How does a small protein grip a surface that is both greasy and positively charged? This site on bacterial tRNA-specific adenosine deaminase sets phenylalanine rings and a proline among lysine and arginine side chains, many of them on loops. A binder has to cover the nonpolar surface while leaving those charges in the company of water or a suitable partner.

The target's sequence: MDDHDWMQRALALAEQAAAVGEVPVGAVLVRDDRVLGEGFNQPIRACDPSAHAEIVALRQAARAQANYRLPGSTLYVTLEPCTMCFGALVHARVSRLVYAASEPRAGVCESQLQLPQVDFYNHRMVVEGGLLAAQSATLLKTFFAGRRVKR

The starting design, a helical minibinder of 79 residues: MTREEAYALVDRLVEVIEDTLDREEIERILDELREIDDEGAIMYLWYRAYELMKDRPPEAADEAIERAIDVAEEIDARQ

Computed backbone of the complex, before any changes:
Amino acid sequence: MDDHDWMQRALALAEQAAAVGEVPVGAVLVRDDRVLGEGFNQPIRACDPSAHAEIVALRQAARAQANYRLPGSTLYVTLEPCTMCFGALVHARVSRLVYAASEPRAGVCESQLQLPQVDFYNHRMVVEGGLLAAQSATLLKTFFAGRRVKR
Amino acid sequence: MTREEAYALVDRLVEVIEDTLDREEIERILDELREIDDEGAIMYLWYRAYELMKDRPPEAADEAIERAIDVAEEIDARQ
Repeated sequence: MDDHDWMQRALALAEQAAAVGEVPVGAVLVRDDRVLGEGFNQPIRACDPSAHAEIVALRQAARAQANYRLPGSTLYVTLEPCTMCFGALVHARVSRLVYAASEPRAGVCESQLQLPQVDFYNHRMVVEGGLLAAQSATLLKTFFAGRRVKR
Repeated sequence: MTREEAYALVDRLVEVIEDTLDREEIERILDELREIDDEGAIMYLWYRAYELMKDRPPEAADEAIERAIDVAEEIDARQ
């Protein structure tokens, strides 16, 4: 499967988040053409402020591998990561991060900060954004519009 | 308008909604925001409007937030 196929899988997970009233973000962690872990955004349902799609995927992968370090892996996520998730990816030694839509409010790869380019981290990821960004943005806008007060 | 200018204008709109709810200033800002033609700026408007709804603002802010979403939808429809 290529990057596009993996991001489509992440988008399907984002749709699952939307279906349960969560901001639609999905993530898939891949290594050697296999899913190590996946998840969707669920902080409300899990009562866990850290239960972002990236964190859910990392936890699943780390548990299955019996190792919190996941070198050689690529994370596909439908939305530009925040500071918390970016830091977790560094700790997990993820090799490549691919995100779809930019997150102008809290994103830290290209939006609020450019953390991939800072030199104090003890691990560096290859980071790419924009893959299927329009589809991710549309899903987010549809979800936001659906939360309006109709009465 | 540039992306930077649009971001600043959205931030100003949120500030007015959270602070004074000055209808005249809100409508003035919304009129300027209708000129957005940058996808990043459109998405920023959506995010800030969603944040306002999620933070449970005073009931008096509901109309202004709905107006902001209406403008965002209007801009998207031009695409």

Every structure and outcome here is computed, and none is measured. Each mutant is made from the working design, the best so far, and compared with it; a substitution is carried forward only if it improves predicted binding.

## Mutant 1: Asp70 to Ala

Asp70, on the binder's fourth helix, forms a salt bridge with the target's Arg148. Does the Ala mutant outperform the starting design?

Prediction: No, they perform about alike. Ala70 has no steady target contact, while the binder's Pro57 backbone and Asp62 pick up the target's Arg151. The bridge may be dispensable because other binder acids also pair with Arg148. Asp70 stays.

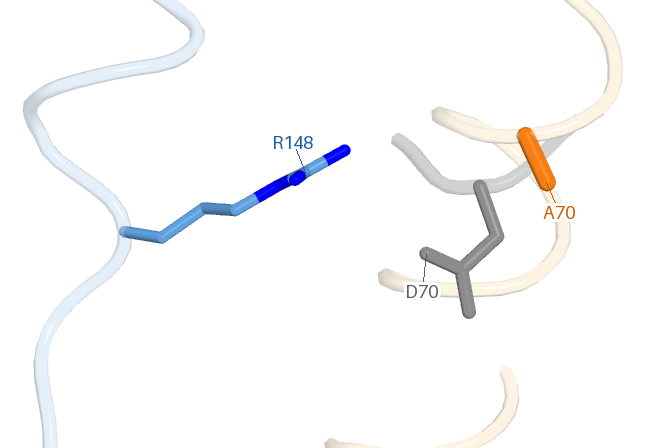
Asp70 to Ala near Arg148, with the old side chain in gray, the new one in orange and the target in blue. Each close-up shows one of several predicted models, with close polar atoms joined by dashes; only those that persist from model to model count as bonds in the text.

## Mutant 2: Gly40 to Met

Gly40, on the binder's third helix, makes no lasting contact with the target. How does Met here change affinity?

Prediction: It probably raises it. Met40 rests against the target's Ser102 and Pro104, plausibly filling space that glycine leaves empty; methionine also suits a helix better. Elsewhere, the binder's Tyr7 leaves Pro104, and its Pro57 and Glu59 reach the target's Arg151. Met40 joins the working design.

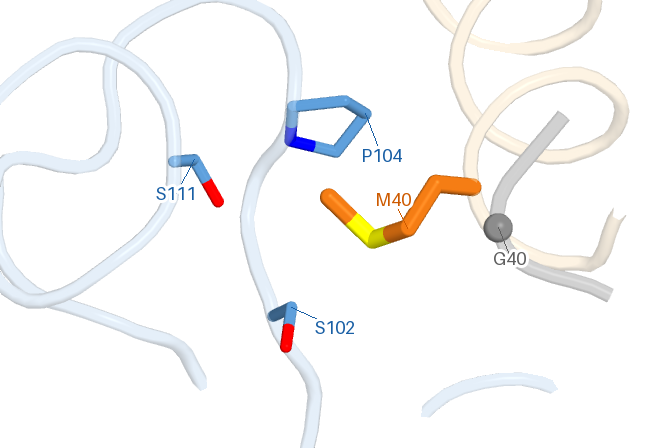
Gly40 to Met, with the target's Ser102, Pro104 and Ser111.

## Mutant 3: Asp76 to Glu

The binder's Asp76, on the fourth helix, lies against the target's Lys141 in a salt bridge. Would lengthening it to Glu improve, impair or maintain binding?

Prediction: It likely impairs binding, and severely. Glu76 keeps the same interactions, and the binder's Glu39 even gains a bridge to Lys141, so the contacts do not explain the loss.

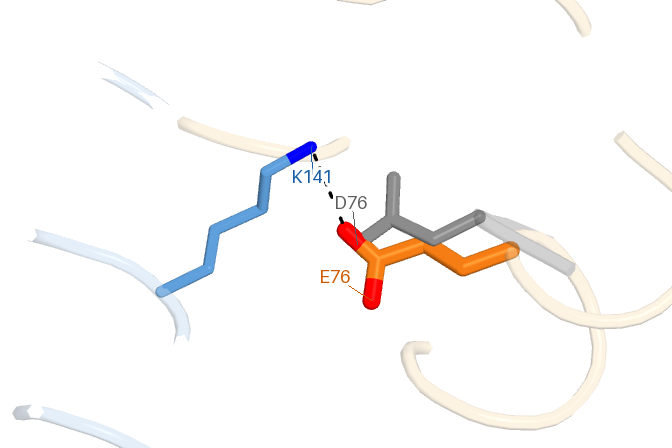
Asp76 to Glu beside the target's Lys141.

## Mutant 4: Glu66 to Lys

Glu66, also on the binder's fourth helix, leans on the target's Arg148 and pairs with its charge. In which direction does Lys push binding?

Prediction: Downward. Lys66 finds no stable partner, and the binder's Asp70 loses its own bridge to Arg148. A positive charge here probably repels the arginine and unsettles its other pairings.

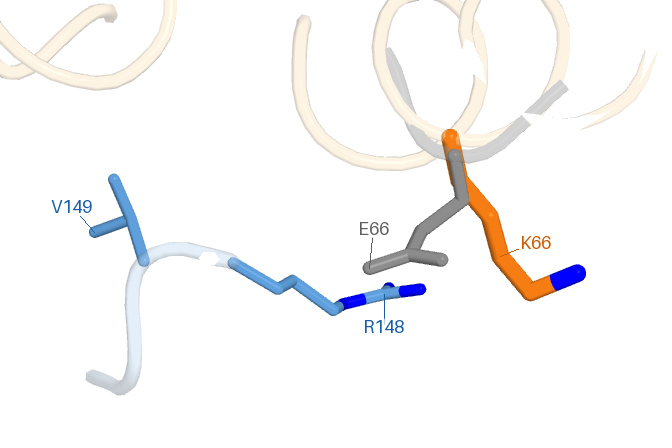
Glu66 to Lys, with the target's Arg148 and Val149.

## Mutant 5: Glu66 to Asn

Return to the binder's Glu66, still bridged to the target's Arg148, and substitute the shorter, uncharged Asn. Is this mutant affinity-enhancing, affinity-reducing or neutral?

Prediction: Affinity-enhancing. Asn66 gives up the salt bridge but stays against Arg148 and hydrogen bonds to the backbone of the target's Val149. The binder's Glu59 gains a bridge to the target's Arg151, although its Met53 and Pro57 lose their contacts with that loop. The amide may help by holding the loop through its main chain. Asn66 is carried forward.

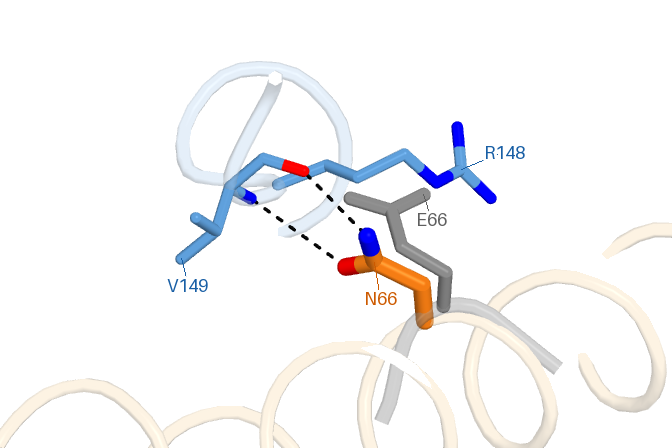
Glu66 to Asn, with the target's Arg148 and Val149.

## Mutant 6: Tyr50 to Leu

Tyr50, on the binder's third helix, nestles among the target's Val23, Phe143, Phe144 and Arg147. Before we order the Leu mutant, should we expect it to hurt binding?

Prediction: Yes, binding suffers. Leu50 reaches only Phe144. The binder also loses the hydrogen bond from Tyr47 to the target's Glu103 and the bridge from Glu59 to the target's Arg151. Leucine is hydrophobic, but apparently too small to span this pocket.

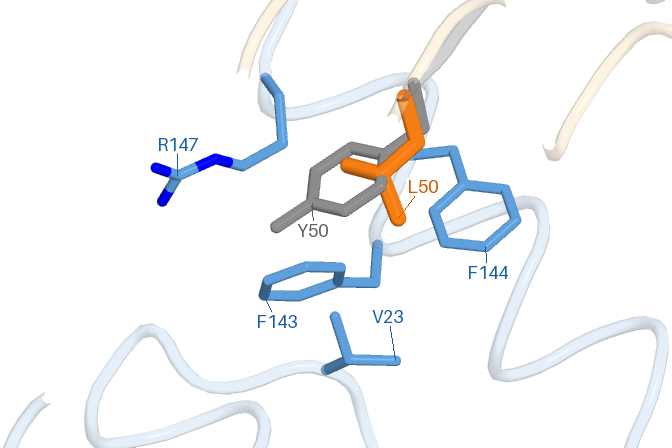
Tyr50 to Leu among the target's Val23, Phe143, Phe144 and Arg147.

## Mutant 7: Asn66 to Asp

The binder's Asn66 touches the target's Arg148 and bonds to the Val149 backbone. Does Asp, similar in shape but negatively charged, outperform the working design?

Prediction: No, it underperforms. Asp66 forms a salt bridge with Arg148, but the backbone bond disappears, as do the bridges from the binder's Glu59 and Asp62 to the target's Arg151. A carboxylate cannot donate a hydrogen bond, which suggests that a donor matters more here than charge.

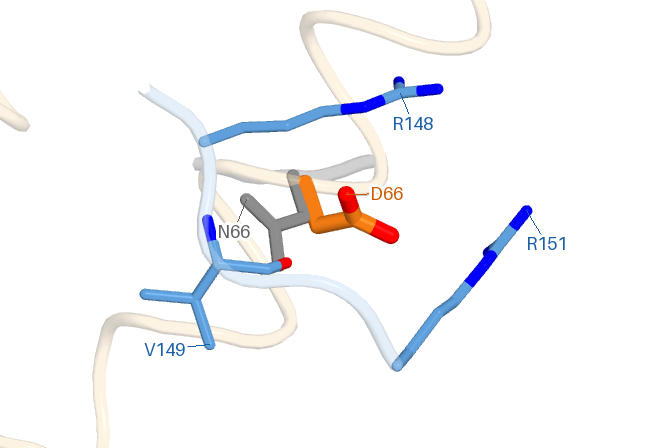
Asn66 to Asp, with the target's Arg148, Val149 and Arg151.

## Mutant 8: Tyr50 to Arg

The ring of the binder's Tyr50 contacts the target's Val23, Phe143, Phe144 and Arg147. How does the long, flexible Arg change affinity?

Prediction: It probably lowers it sharply. Like leucine, Arg50 retains only Phe144, and the same polar links from the binder's Tyr47 and Glu59 vanish. The larger penalty may come from putting a positive charge in a largely nonpolar pocket beside Arg147.

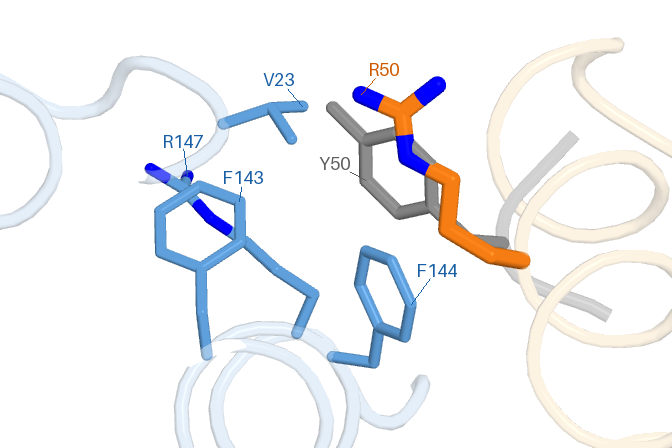
Tyr50 to Arg among the target's Val23, Phe143, Phe144 and Arg147.

## Mutant 9: Asn66 to Gln

Gln offers the same amide as the binder's Asn66, which meets the target's Arg148 and Val149 backbone, on a chain one methylene longer. Would it improve, impair or maintain binding?

Prediction: It likely impairs binding greatly. Gln66 still lies against Arg148, now joined by the binder's Met53, but the Val149 bond is gone, along with the bridge from the binder's Glu59 to the target's Arg151. The amide seems useful only at a particular reach.

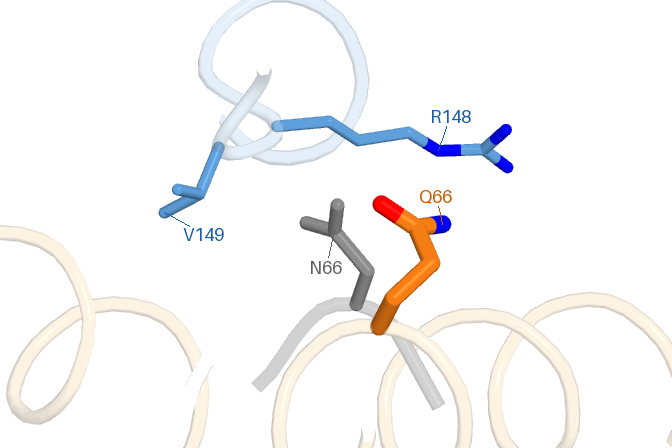
Asn66 to Gln, with the target's Arg148 and Val149.

## Mutant 10: Asp76 to Glu

With Asn66 now in the working design, the binder's Asp76 still pairs with the target's Lys141. In which direction does Glu push binding in this setting?

Prediction: Downward, though less steeply than before. Glu76 again preserves the packing and salt bridge, while the binder's Met40 slips off the target's Pro104. The longer acid may fit less comfortably, but the contacts offer no clear cause.

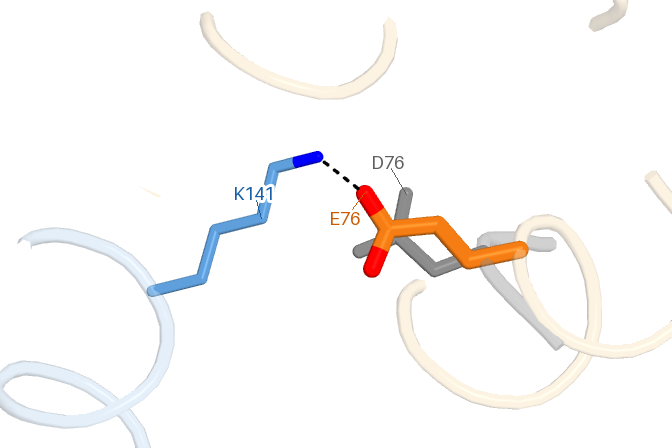
Asp76 to Glu beside the target's Lys141.

## Mutant 11: Glu73 to Arg

Glu73, on the binder's fourth helix, forms a salt bridge with the target's Arg148. How would you classify the Arg mutant: affinity-enhancing, affinity-reducing or neutral?

Prediction: Affinity-reducing. Arg73 loses the bridge and merely grazes the target's Ala145. The binder's Met53 gains contact with Arg148, while its Glu59 loses the bridge to the target's Arg151. Reversing the charge probably turns attraction into repulsion.

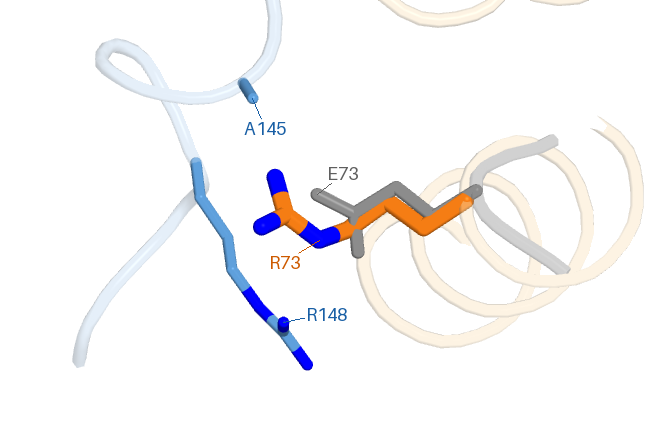
Glu73 to Arg, with the target's Ala145 and Arg148.

## Mutant 12: Tyr47 to Phe

Tyr47, on the binder's third helix, sits against the target's Glu103, Pro104, Arg105 and Phe144, and hydrogen bonds to Glu103. Before Phe goes on the order sheet, does dropping the hydroxyl hurt binding?

Prediction: No, it actually helps. Phe47 loses the hydrogen bond, keeps those neighbours and adds the target's Leu79; the binder's Met43 also gains the target's Ala137. Burying a hydroxyl means stripping away its water, a cost the bond perhaps fails to repay. Phe47 enters the working design.

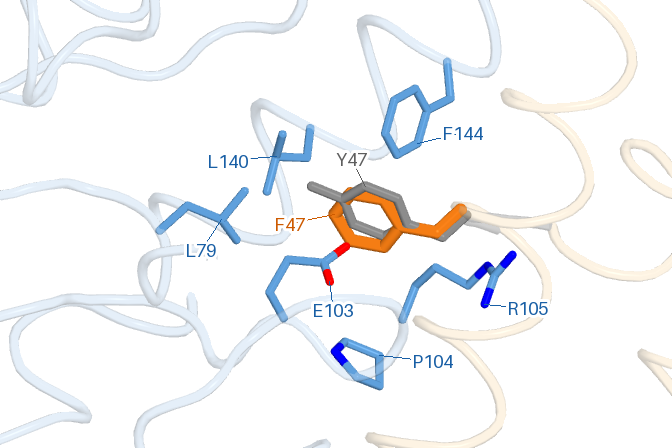
Tyr47 to Phe among the target's Leu79, Glu103, Pro104, Arg105, Leu140 and Phe144.

## Mutant 13: Glu51 to Asp

Glu51, on the binder's third helix, lies along the target's Arg105 in a salt bridge. Does the shorter Asp outperform the working design?

Prediction: No, they perform much alike. Asp51 keeps both packing and bridge, while the binder's Phe47 and Arg48 end up less close to Arg105. That flexible arginine can apparently accommodate either acid. Glu51 stays.

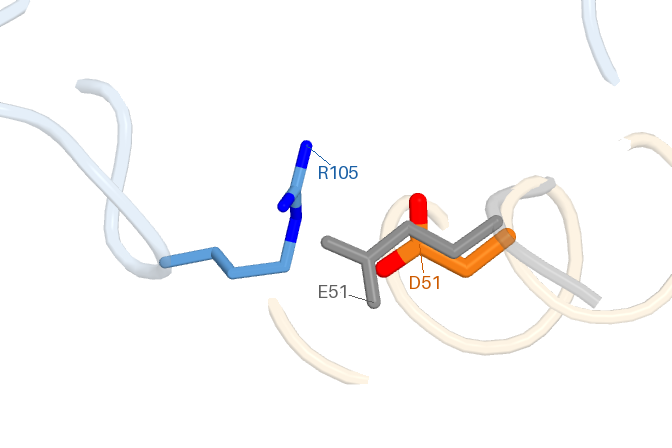
Glu51 to Asp beside the target's Arg105.

## Mutant 14: Trp46 to Glu

Trp46, on the binder's third helix, covers Lys141, Phe144 and Ala145 on a target helix. How does Glu, an acid placed near that lysine, change affinity?

Prediction: It probably lowers it a great deal. Glu46 touches Lys141 and Phe144, but forms no salt bridge and misses Ala145. The likely cost is trading a broad aromatic face for an unpaired charge against nonpolar surface.

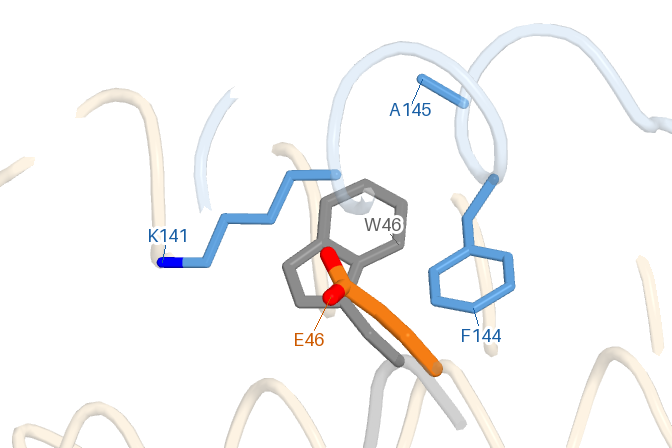
Trp46 to Glu, with the target's Lys141, Phe144 and Ala145.

## Mutant 15: Asn66 to Ile

The binder's Asn66 now rests on both Arg148 and Val149 of the target, with its backbone bond intact. Would the hydrophobic Ile improve, impair or maintain binding?

Prediction: It likely impairs binding. Ile66 keeps only Arg148, and the binder's Asp62 also leaves Val149, although its Pro57 regains a bond to the target's Arg151. Isoleucine's side chain cannot hydrogen bond, which again points to the Val149 link as asparagine's advantage.

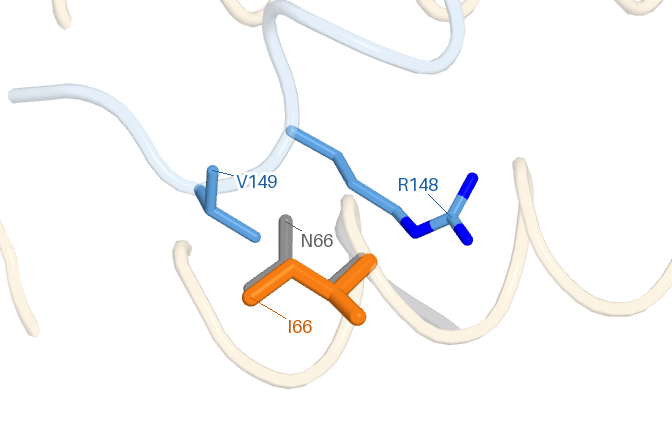
Asn66 to Ile, with the target's Arg148 and Val149.

## Mutant 16: Trp46 to Tyr

Consider again the binder's Trp46, spread over the target's Lys141, Phe144 and Ala145. In which direction does Tyr push binding?

Prediction: Nowhere; it stays about where it is. Tyr46 holds Lys141 and Phe144, and the binder's Ile69 takes over Ala145. The binder's Glu39 bridges to Lys141, and its Met43 shifts from the target's Ala137 to Leu140. Since Glu touches the same residues as Tyr yet fares far worse, an uncharged aromatic face seems to be what counts. Trp46 stays.

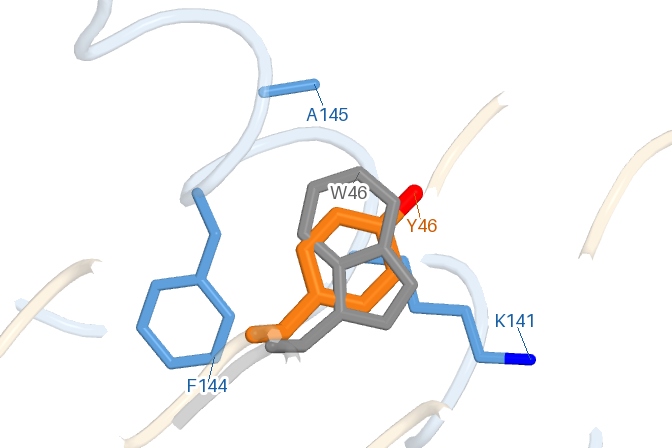
Trp46 to Tyr, with the target's Lys141, Phe144 and Ala145.

## Mutant 17: Ile69 to Phe

Ile69, on the binder's fourth helix, presses against the target's Arg148. Is the bulkier Phe affinity-enhancing, affinity-reducing or neutral?

Prediction: Essentially neutral. Phe69 keeps Arg148 and reaches the target's Phe144, and the binder's Asn66 adds hydrogen bonding to Arg148. Why these extra contacts bring no clear gain is not evident. Ile69 stays.

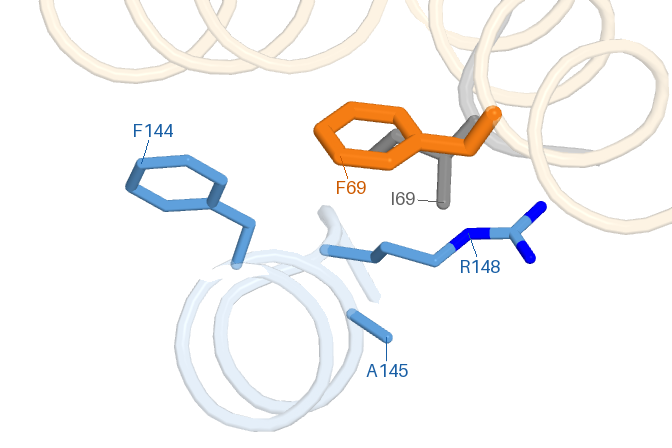
Ile69 to Phe, with the target's Phe144, Ala145 and Arg148.

## Mutant 18: Tyr44 to Arg

Tyr44, on the binder's third helix, lies over the target's Pro104 and Arg105. If we were to order the Arg mutant, would binding suffer?

Prediction: Yes, it suffers badly. Arg44 touches Pro104 and hydrogen bonds to its backbone, but both it and the binder's Phe47 lose Arg105. Repulsion between the arginines, together with the missing ring, probably outweighs the new bond.

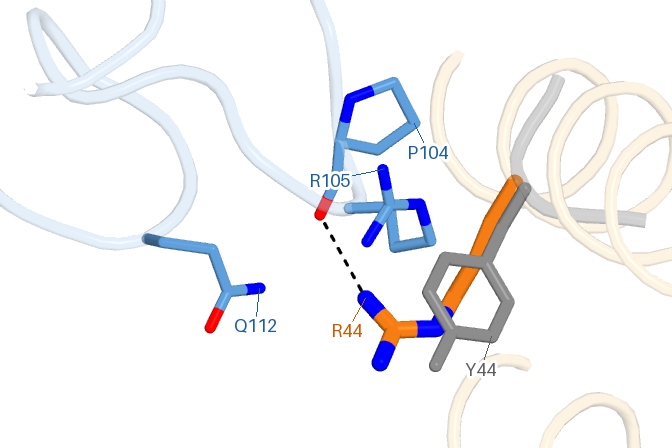
Tyr44 to Arg, with the target's Pro104, Arg105 and Gln112.

## What this target wants

The best design of the series combines Gly40 to Met, Glu66 to Asn and Tyr47 to Phe. It is predicted to bind far better than the start, with a confidently modelled interface.

Its sequence: MTREEAYALVDRLVEVIEDTLDREEIERILDELREIDDEMAIMYLWFRAYELMKDRPPEAADEAINRAIDVAEEIDARQ

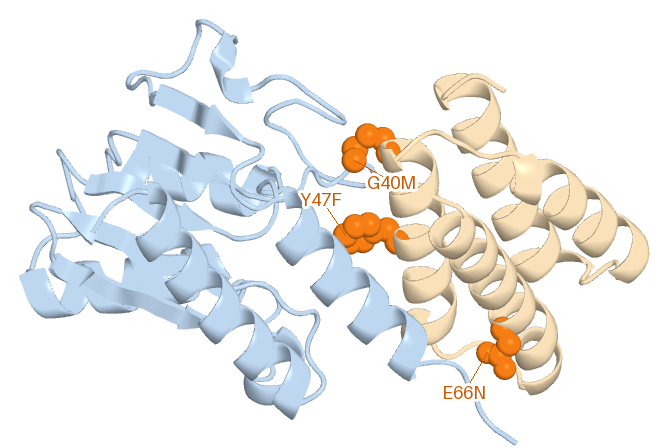
The final complex, with the target in pale blue, the binder in pale orange and the side chains that differ from the start as orange spheres.

On the binder's third helix, the predictions favor an aromatic face: Tyr44 over the target's Pro104 and Arg105, Trp or Tyr at 46 against its Lys141 and Phe144, Phe47 reaching its Leu79, and Tyr50 spanning the pocket by its Phe143. At the edges, they favor Met40 beside the target's Ser102 and accept either acid at 51 opposite its Arg105.

On the fourth helix, they favor polar groups of particular lengths: Asn66 for the target's Val149 backbone, Glu73 for its Arg148, and Asp over Glu at 76 for its Lys141. Binder positions 69 and 70 are more forgiving, tolerating Phe and Ala respectively.

The predictions argue against trading the binder's rings at 44, 46 or 50 for the charged residues tried, shrinking Tyr50, or placing positive charge at 66 or 73. Even conservative substitutions deserve care, since one extra methylene at 66 or 76 can cost much of the predicted binding.